Researcher: The target is the glycine cleavage protein H-like protein from Chlamydiifrater.

Target sequence: MYFSENHVWISPIHSDVVKMGLSIIMKKNLGEIIHVDLPSLEKQLKSGDVLALLESSKAAIEVLTPLEGVVLQINEALKEDTDLINSSPEGEGWLVVLKLTKSFNPDNFLSREKYESSGD

Starting minibinder: MSRRPSRAERERLERLKARAEEILERLLGRYGIESFSLEPFGDDLYVFIRYEGDPPGSGPSDVIPFSEADMDSLERRLREFLEARLRARQ

This is the structural model for those sequences.
Amino acid sequence: MYFSENHVWISPIHSDVVKMGLSIIMKKNLGEIIHVDLPSLEKQLKSGDVLALLESSKAAIEVLTPLEGVVLQINEALKEDTDLINSSPEGEGWLVVLKLTKSFNPDNFLSREKYESSGD
Amino acid sequence: MSRRPSRAERERLERLKARAEEILERLLGRYGIESFSLEPFGDDLYVFIRYEGDPPGSGPSDVIPFSEADMDSLERRLREFLEARLRARQ
Repeated sequence: MYFSENHVWISPIHSDVVKMGLSIIMKKNLGEIIHVDLPSLEKQLKSGDVLALLESSKAAIEVLTPLEGVVLQINEALKEDTDLINSSPEGEGWLVVLKLTKSFNPDNFLSREKYESSGD
Repeated sequence: MSRRPSRAERERLERLKARAEEILERLLGRYGIESFSLEPFGDDLYVFIRYEGDPPGSGPSDVIPFSEADMDSLERRLREFLEARLRARQ
């Protein structure tokens, strides 16, 4: 599992297919999430586009994709149980599967150790 | 960036999807498949797989694309892929 500086975790499942979601560190900073808006299947995303829209009790927060590709799957369980992202943001709270335009390059991303050490 | 598939191309992908589903339903126990989903995209069928032992609800952990050209060899290629993955998980 790899991390972007904008708090997206990335789990490669093929050379050009990744699963993505919100890091537990960012989830803790946001507090309780009450709604998750996921992209449509087959939507083309460029790096920096909105991957998902999260709503807490007081704010809407945009999760931005660090990678360019097309949405192949979304976590439909979040539509029925938003608490999955609250209780398990790096597991059951996964957001999307993306088919990348280029093969995944782990050198562009942080390991968990480096990501977590970049905080205090 | 790929063009939209024609009606004939979509029909071939749907036949490929139906055949893949039939094969995978027979292979679940042999290869430790917890669940799978079949997603046509572009000219390909994406077979997403979750294995037994994957964390519950964690989504797919593996994927393989097939094209309509794979119809005649589909079961052989699925078995070869799943055998390789089974060995890699040991």

Modeller: Every structure and outcome here is a prediction, with no measured affinity behind it.

Researcher: The first step is V63A. The binder's Val63, in strand 3, rests against target Ile13, His14 and Val17. Is the variant a stronger or weaker candidate?

Modeller: Stronger, by prediction, and it becomes the incumbent. Ala63 still touches target Ile13 and Val17, while its backbone now hydrogen-bonds to Ile13 and His14. The smaller side chain probably lets the two strands come close enough to pair.

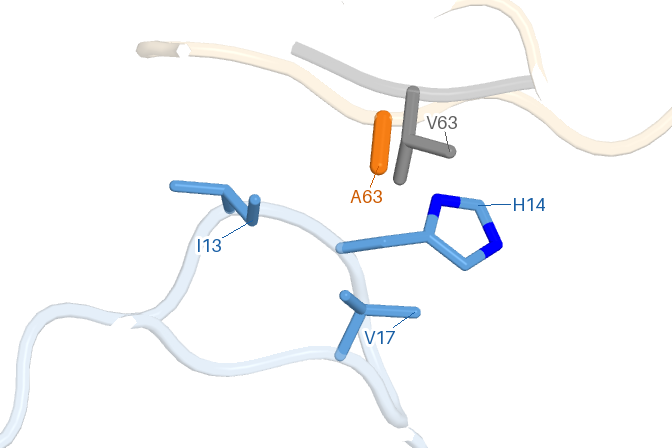
V63A beside target Ile13, His14 and Val17, with the old side chain gray, the new orange and the target blue. The close-ups each come from a single predicted structure, whose polar contacts are dashed; the text goes by what most predictions agree on, which may be fewer bonds.

Researcher: Binder Phe41 covers target Glu42, Val70, Leu72 and Lys99; Phe48 meets Ile13, Leu72 and Gln73; Pro65 meets His14. Does F41K/F48R/P65L damage the interface?

Modeller: Yes, predicted binding suffers badly, and no reliable complex emerges. Charges may suit this largely hydrophobic patch poorly.

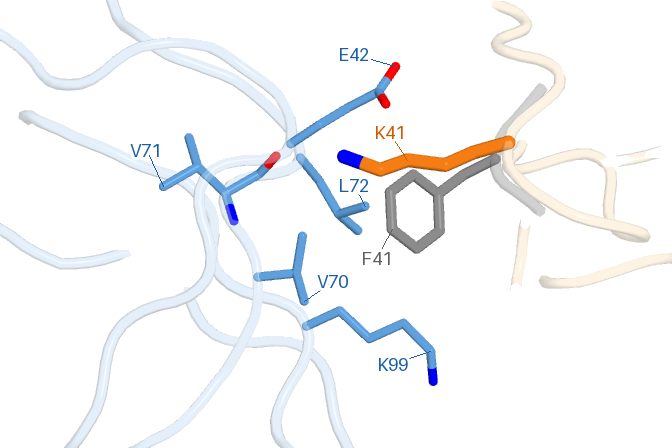
F41K, overlaid on the earlier pose, near target Val70, Leu72 and Lys99.

Researcher: Binder Pro56 grazes target Glu92, Ser61 grazes Ile13, and Ala63 pairs with Ile13. Would P56Y/S61I/A63Y tighten or loosen the grip?

Modeller: Loosen it greatly, in a model with no convincing placement. Tyrosine could obstruct the strand pairing, though any of the three may contribute.

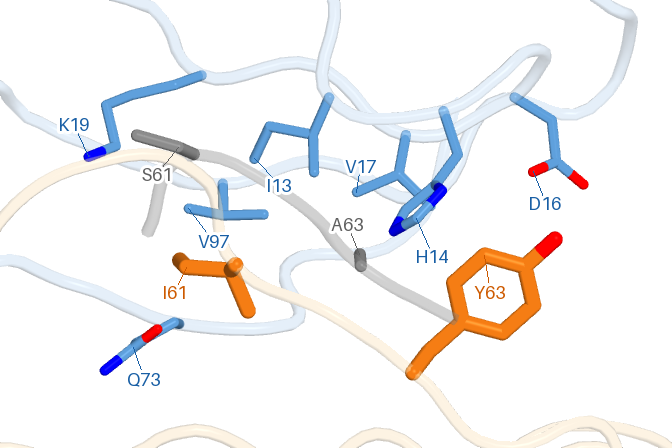
A63Y and S61I near target Ile13, His14 and Val17.

Researcher: Binder Tyr46, in strand 2, lies on target Leu72 and hydrogen-bonds to Lys99; Glu39 skims Gln73, and Asp62 skims Ile13. Would E39Y/Y46L/D62N lose grip?

Modeller: Yes, its predicted grip loosens. Tyr39 reaches target Leu72 and hydrogen-bonds to Glu42, but Leu46 leaves Lys99 and hardly reaches Leu72. That loss may outweigh the gain.

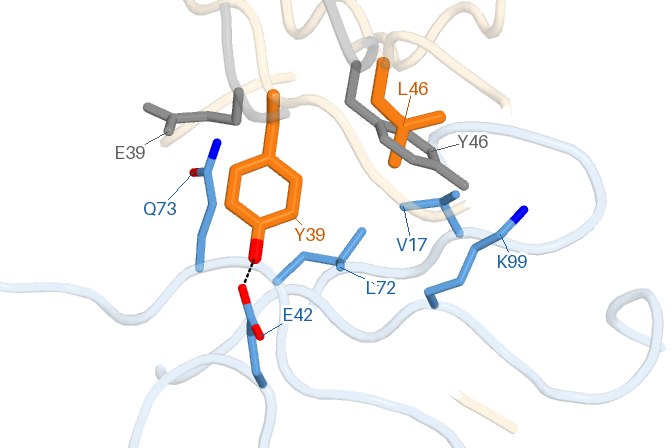
Y46L and E39Y near target Glu42, Leu72 and Lys99.

Researcher: Is F41Y/G57N/R85K stronger or weaker? Binder Phe41 covers the target's Val70 patch, Gly57's backbone bonds to target Trp94, and Arg85 makes no lasting contact.

Modeller: Neither; it is predicted to be about equivalent, so the incumbent stays. Tyr41 keeps most of the packing, and Asn57 keeps the backbone bond while touching target Glu92.

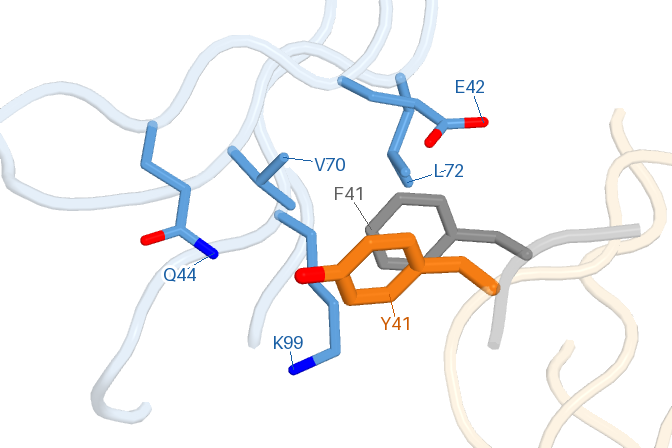
F41Y near target Val70, Leu72 and Lys99.

Researcher: In the binder's loop, Pro56 brushes target Glu92, and Gly59 brushes Lys19 and Trp94. Further along, Pro65 meets target His14. Does P56K/G59Y/P65R harm the interface?

Modeller: Yes, severely, by prediction, with no dependable pose. Glycine and proline may shape the backbone that this region presents to the target.

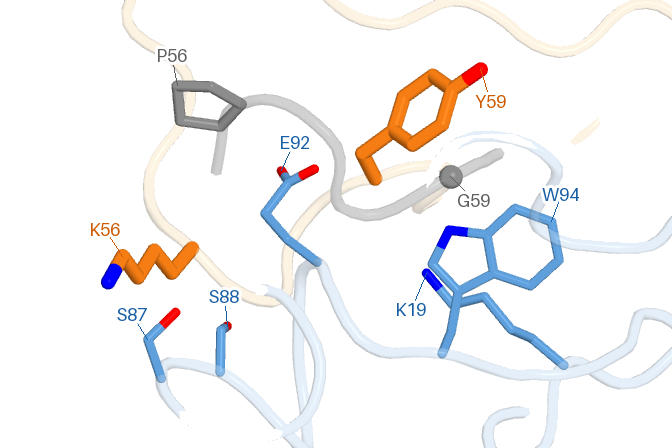
G59Y and P56K near target Lys19, Glu92 and Trp94.

Researcher: Would E39R/Y46K/F48N tighten or loosen things? Binder Glu39 skims target Gln73, while Tyr46 and Phe48 flank target Leu72.

Modeller: The prediction is much looser, and the binder finds no settled position. Replacing both rings with polar groups plausibly strips Leu72 of its hydrophobic cover.

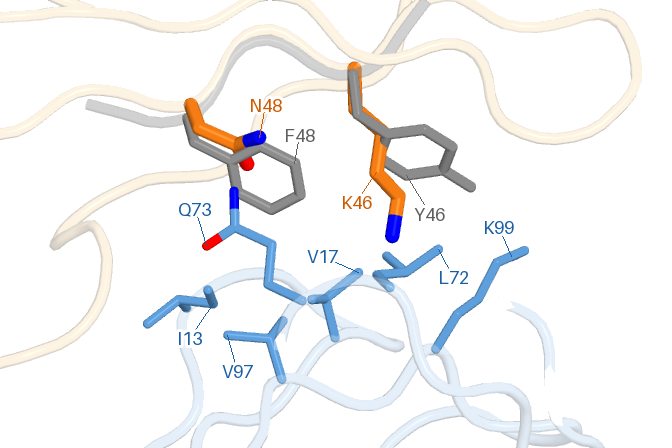
Y46K and F48N, overlaid on the earlier pose, near target Leu72 and Lys99.

Researcher: Would F48E/G59L/A63M lose grip? Binder Phe48 lies on target Leu72, Gly59 skirts Trp94, and Ala63 pairs with Ile13.

Modeller: Yes, a large loss is predicted, without a credible complex. A charge on the hydrophobic surface or crowding at the paired strand could each explain it.

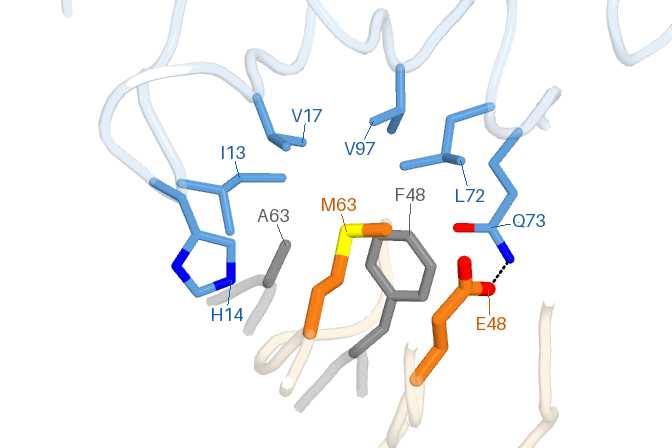
A63M and F48E near target Ile13, Val17 and Leu72.

Researcher: Binder Phe41 and Tyr46 share target Leu72 and Lys99, and Ser58's backbone bonds to target Lys19. Is F41I/Y46Q/S58W stronger or weaker?

Modeller: Far weaker, the model suggests, and its placement is uncertain. Losing two broad aromatic faces may matter, but the bulky loop tryptophan is also a suspect.

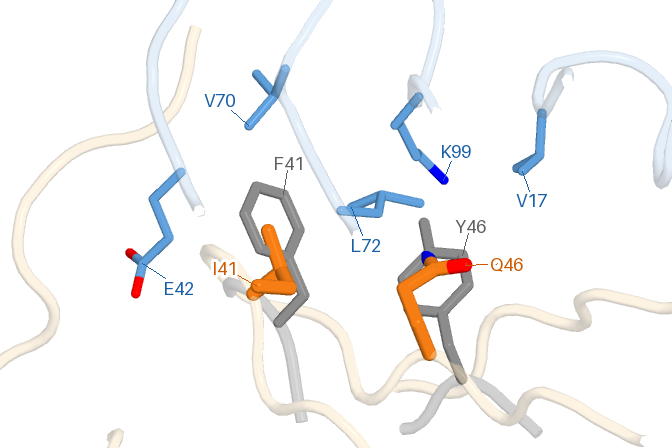
F41I and Y46Q near target Val70, Leu72 and Lys99.

Researcher: Does E39F/F48M/S61K damage the interface? Binder Glu39 grazes target Gln73, Phe48 spans Ile13, Leu72 and Gln73, and Ser61 grazes Ile13.

Modeller: Yes, binding is expected to suffer. Phe39 gains target Leu41, Glu42 and Leu72, but Met48 keeps only Gln73, and binder Ser37 loses its hydrogen bond to Gln73. The new packing apparently fails to compensate.

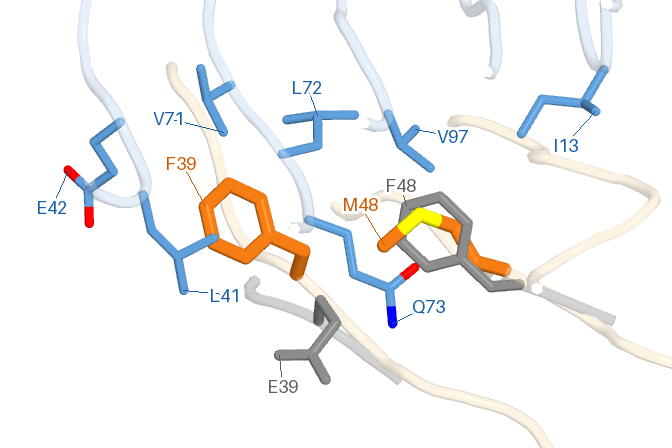
F48M and E39F near target Glu42, Leu72 and Gln73.

Researcher: Binder Tyr46 hydrogen-bonds to target Lys99, while Pro40 and Tyr51 have no regular contact. Would P40I/Y46F/Y51W tighten or loosen the hold?

Modeller: Loosen it, by prediction. Phe46 still lies on target Leu72 and Lys99 but lacks the hydroxyl for that bond, and binder Ala63 slips off target Val17. The other two mutations could act indirectly.

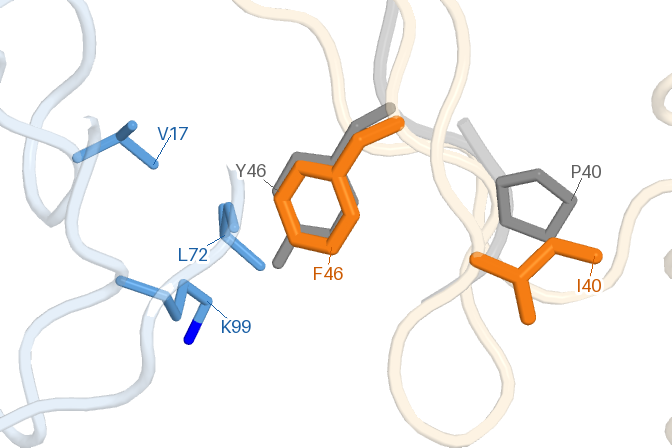
Y46F and P40I with target Val17, Leu72 and Lys99.

Researcher: Would F48L/P56M/S58A lose grip? Binder Phe48 touches target Ile13, Leu72 and Gln73, Pro56 grazes Glu92, and Ser58 bonds to Lys19.

Modeller: Yes, the predicted loss is large. Leu48 gives up target Ile13, and although Ala58 keeps its backbone bond, binder Gly57 loses the one to target Trp94. A disturbed loop is one possible cause.

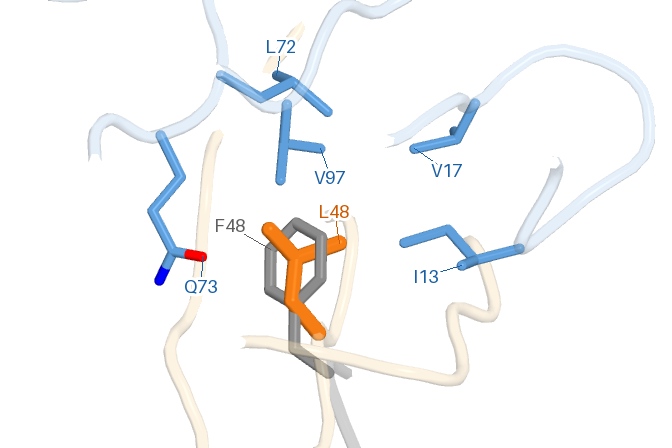
F48L near target Ile13, Leu72 and Gln73.

Researcher: Is F41Y alone stronger or weaker? Binder Phe41 covers target Glu42, Val70, Leu72 and Lys99.

Modeller: Neither; the prediction is about level, and the incumbent remains. Tyr41 retains all but Glu42, so either ring seems to serve here.

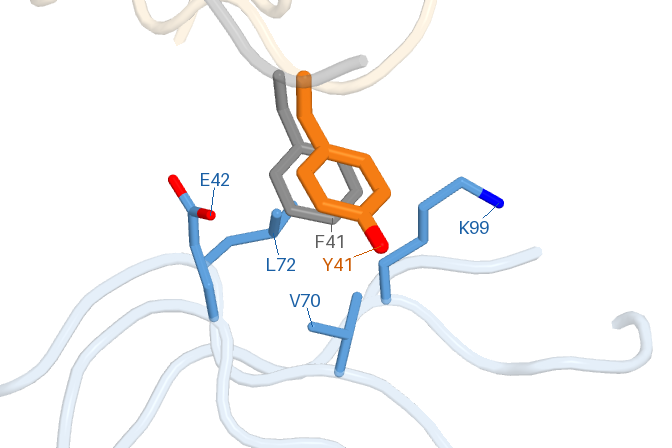
F41Y near target Glu42, Val70, Leu72 and Lys99.

Researcher: Binder Ser61, in strand 3, only grazes target Ile13. Does S61L hurt the interface?

Modeller: Yes, predicted binding falls sharply, leaving no trustworthy pose. So light a contact doesn't explain that, and size alone seems insufficient, since the Lys61 variant still docks.

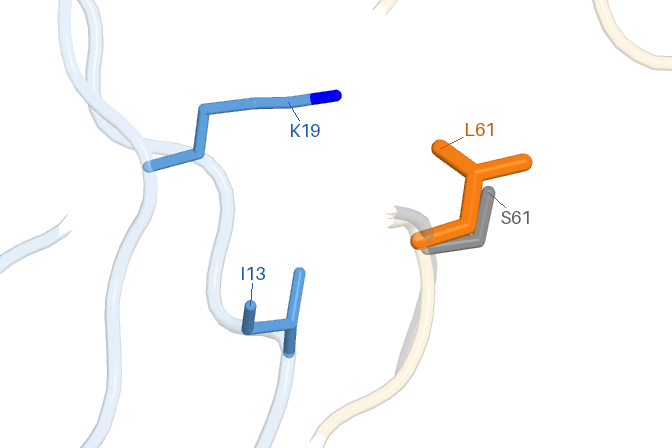
S61L near target Ile13 and Lys19.

Researcher: Binder Phe41, Tyr46 and Phe48 all touch target Leu72. Would F41Y/Y46F/F48L tighten or loosen the grip?

Modeller: Loosen it considerably, the model says, with no clear binding position. Each mutation appears in another variant that docks, so their effects may compound around Leu72.

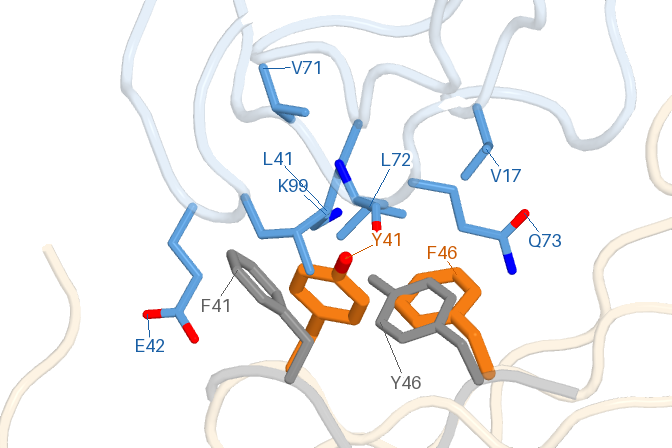
F41Y and Y46F, overlaid on the earlier pose, near target Leu72 and Lys99.

Researcher: Would M1G/L28A/F48L lose grip? Binder Met1 and helix residue Leu28 make no sustained contact; Phe48 meets target Ile13, Leu72 and Gln73.

Modeller: No, its predicted grip tightens, making it the incumbent. Leu48 keeps target Leu72 and Gln73. Binder Tyr46 gains target Val17 and a hydrogen bond to Asp16, and Glu39 reaches Leu72 as Phe41 leaves it. Similar shifts accompany F48L/P56M/S58A, so these contacts don't explain the gain, and leucine alone can't take the credit.

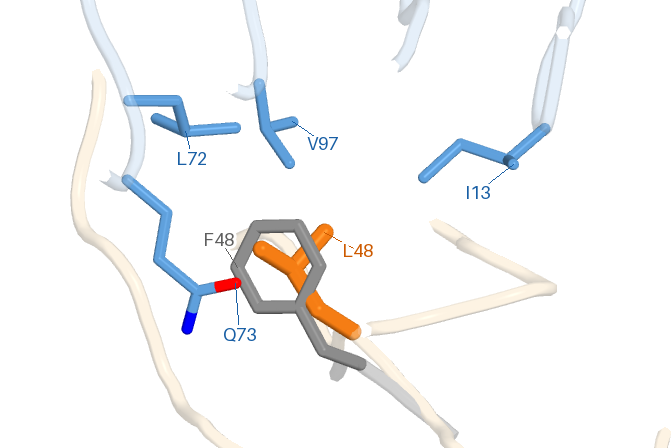
F48L near target Ile13, Leu72, Gln73 and Val97.

Researcher: Binder Glu39 now rests on target Leu72, Phe41 on Val70 and Lys99, and Arg85 has no steady partner. Is E39I/F41Y/R85A stronger or weaker?

Modeller: Stronger, by prediction, and it takes over as incumbent. Ile39 lies against target Leu72 and Gln73, while Tyr41 covers Val70 and Leu72 and hydrogen-bonds to Gln44. Binder Tyr46 loses its bond to target Asp16. Isoleucine plausibly suits Leu72 better than a carboxylate does, though no step isolates it.

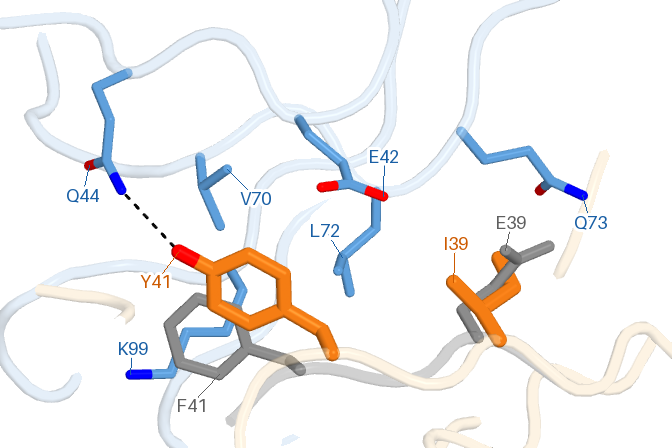
F41Y and E39I near target Gln44, Val70, Leu72 and Gln73.

Researcher: Does I39K/L48F/A63V damage the interface? Binder Ile39 touches target Leu72 and Gln73, Leu48 now only Gln73, and Ala63 pairs with Ile13.

Modeller: Yes, modelled binding suffers. Lys39 trades its old partners for a salt bridge to target Glu42, and Phe48 packs more widely, but Val63 loses the backbone bonds to Ile13 and His14. As in the first step, strand pairing seems to count for more than side-chain bulk.

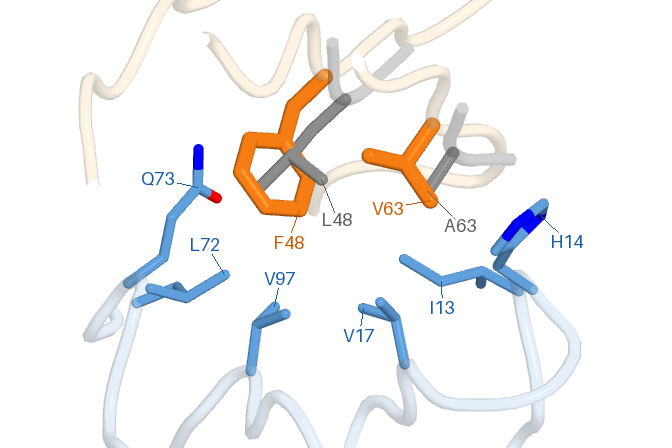
L48F and A63V near target Ile13, His14, Val17 and Leu72.

Researcher: Would P56Q/D62N/A63G tighten or loosen the grip? Binder Pro56 skims target Glu92, Asp62 skims Ile13, and Ala63 nestles against Ile13 and Val17.

Modeller: A much looser grip is predicted, with no well-defined complex. Glycine removes the methyl packing and may make the strand too flexible, although its share of the loss is unknown.

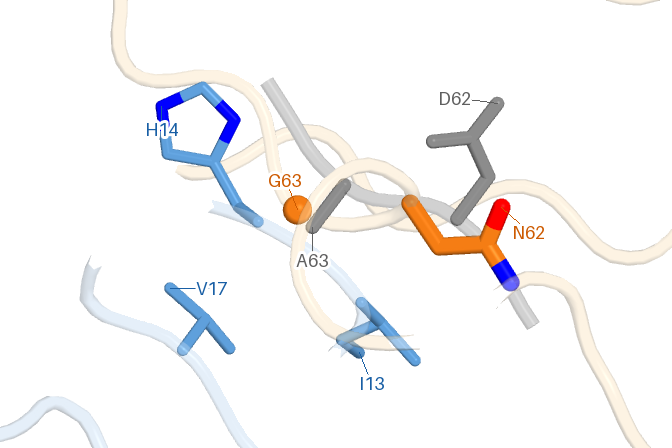
A63G and D62N, overlaid on the earlier pose, near target Ile13, His14 and Val17.

Researcher: Which design comes out best?

Modeller: The incumbent carrying M1G/L28A/E39I/F41Y/F48L/V63A/R85A. It has a confidently modelled interface and is predicted to bind far better than the starting design.

Final sequence: GSRRPSRAERERLERLKARAEEILERLAGRYGIESFSLIPYGDDLYVLIRYEGDPPGSGPSDAIPFSEADMDSLERRLREFLEAALRARQ

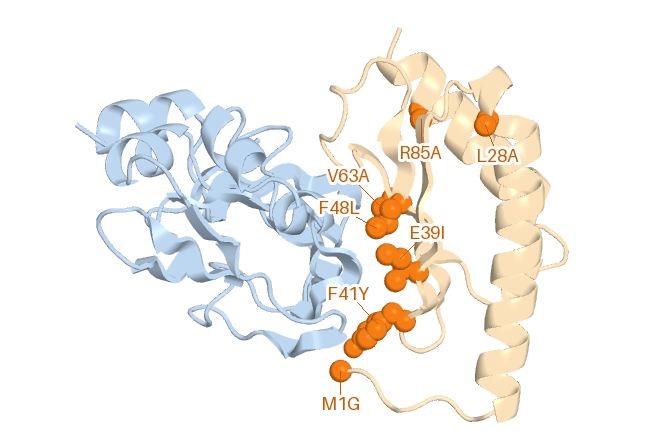
The final complex, target pale blue and binder pale orange, with side chains that differ from the start as orange spheres.

Researcher: What does this target want from a binder?

Modeller: The predictions favor backbone pairing beside a hydrophobic patch. Alanine at binder position 63 allows hydrogen bonds to target Ile13 and His14, with binder Pro65 also against His14. The binder's loop offers backbone bonds to target Lys19 and Trp94, and its Pro60 rests on target Ile13, Trp94 and Val97.

Around target Val70, Leu72 and Gln73, they favor a binder with isoleucine at 39, an aromatic ring at 41, tyrosine at 46, and leucine or phenylalanine at 48, with Ser37 bonding to Gln73.

They disfavor valine at 63 and leucine at 61. On the weaker evidence of combined mutations, they also disfavor charges on the hydrophobic patch, glycine or large residues at 63, and replacing the binder's Pro56 or Gly59.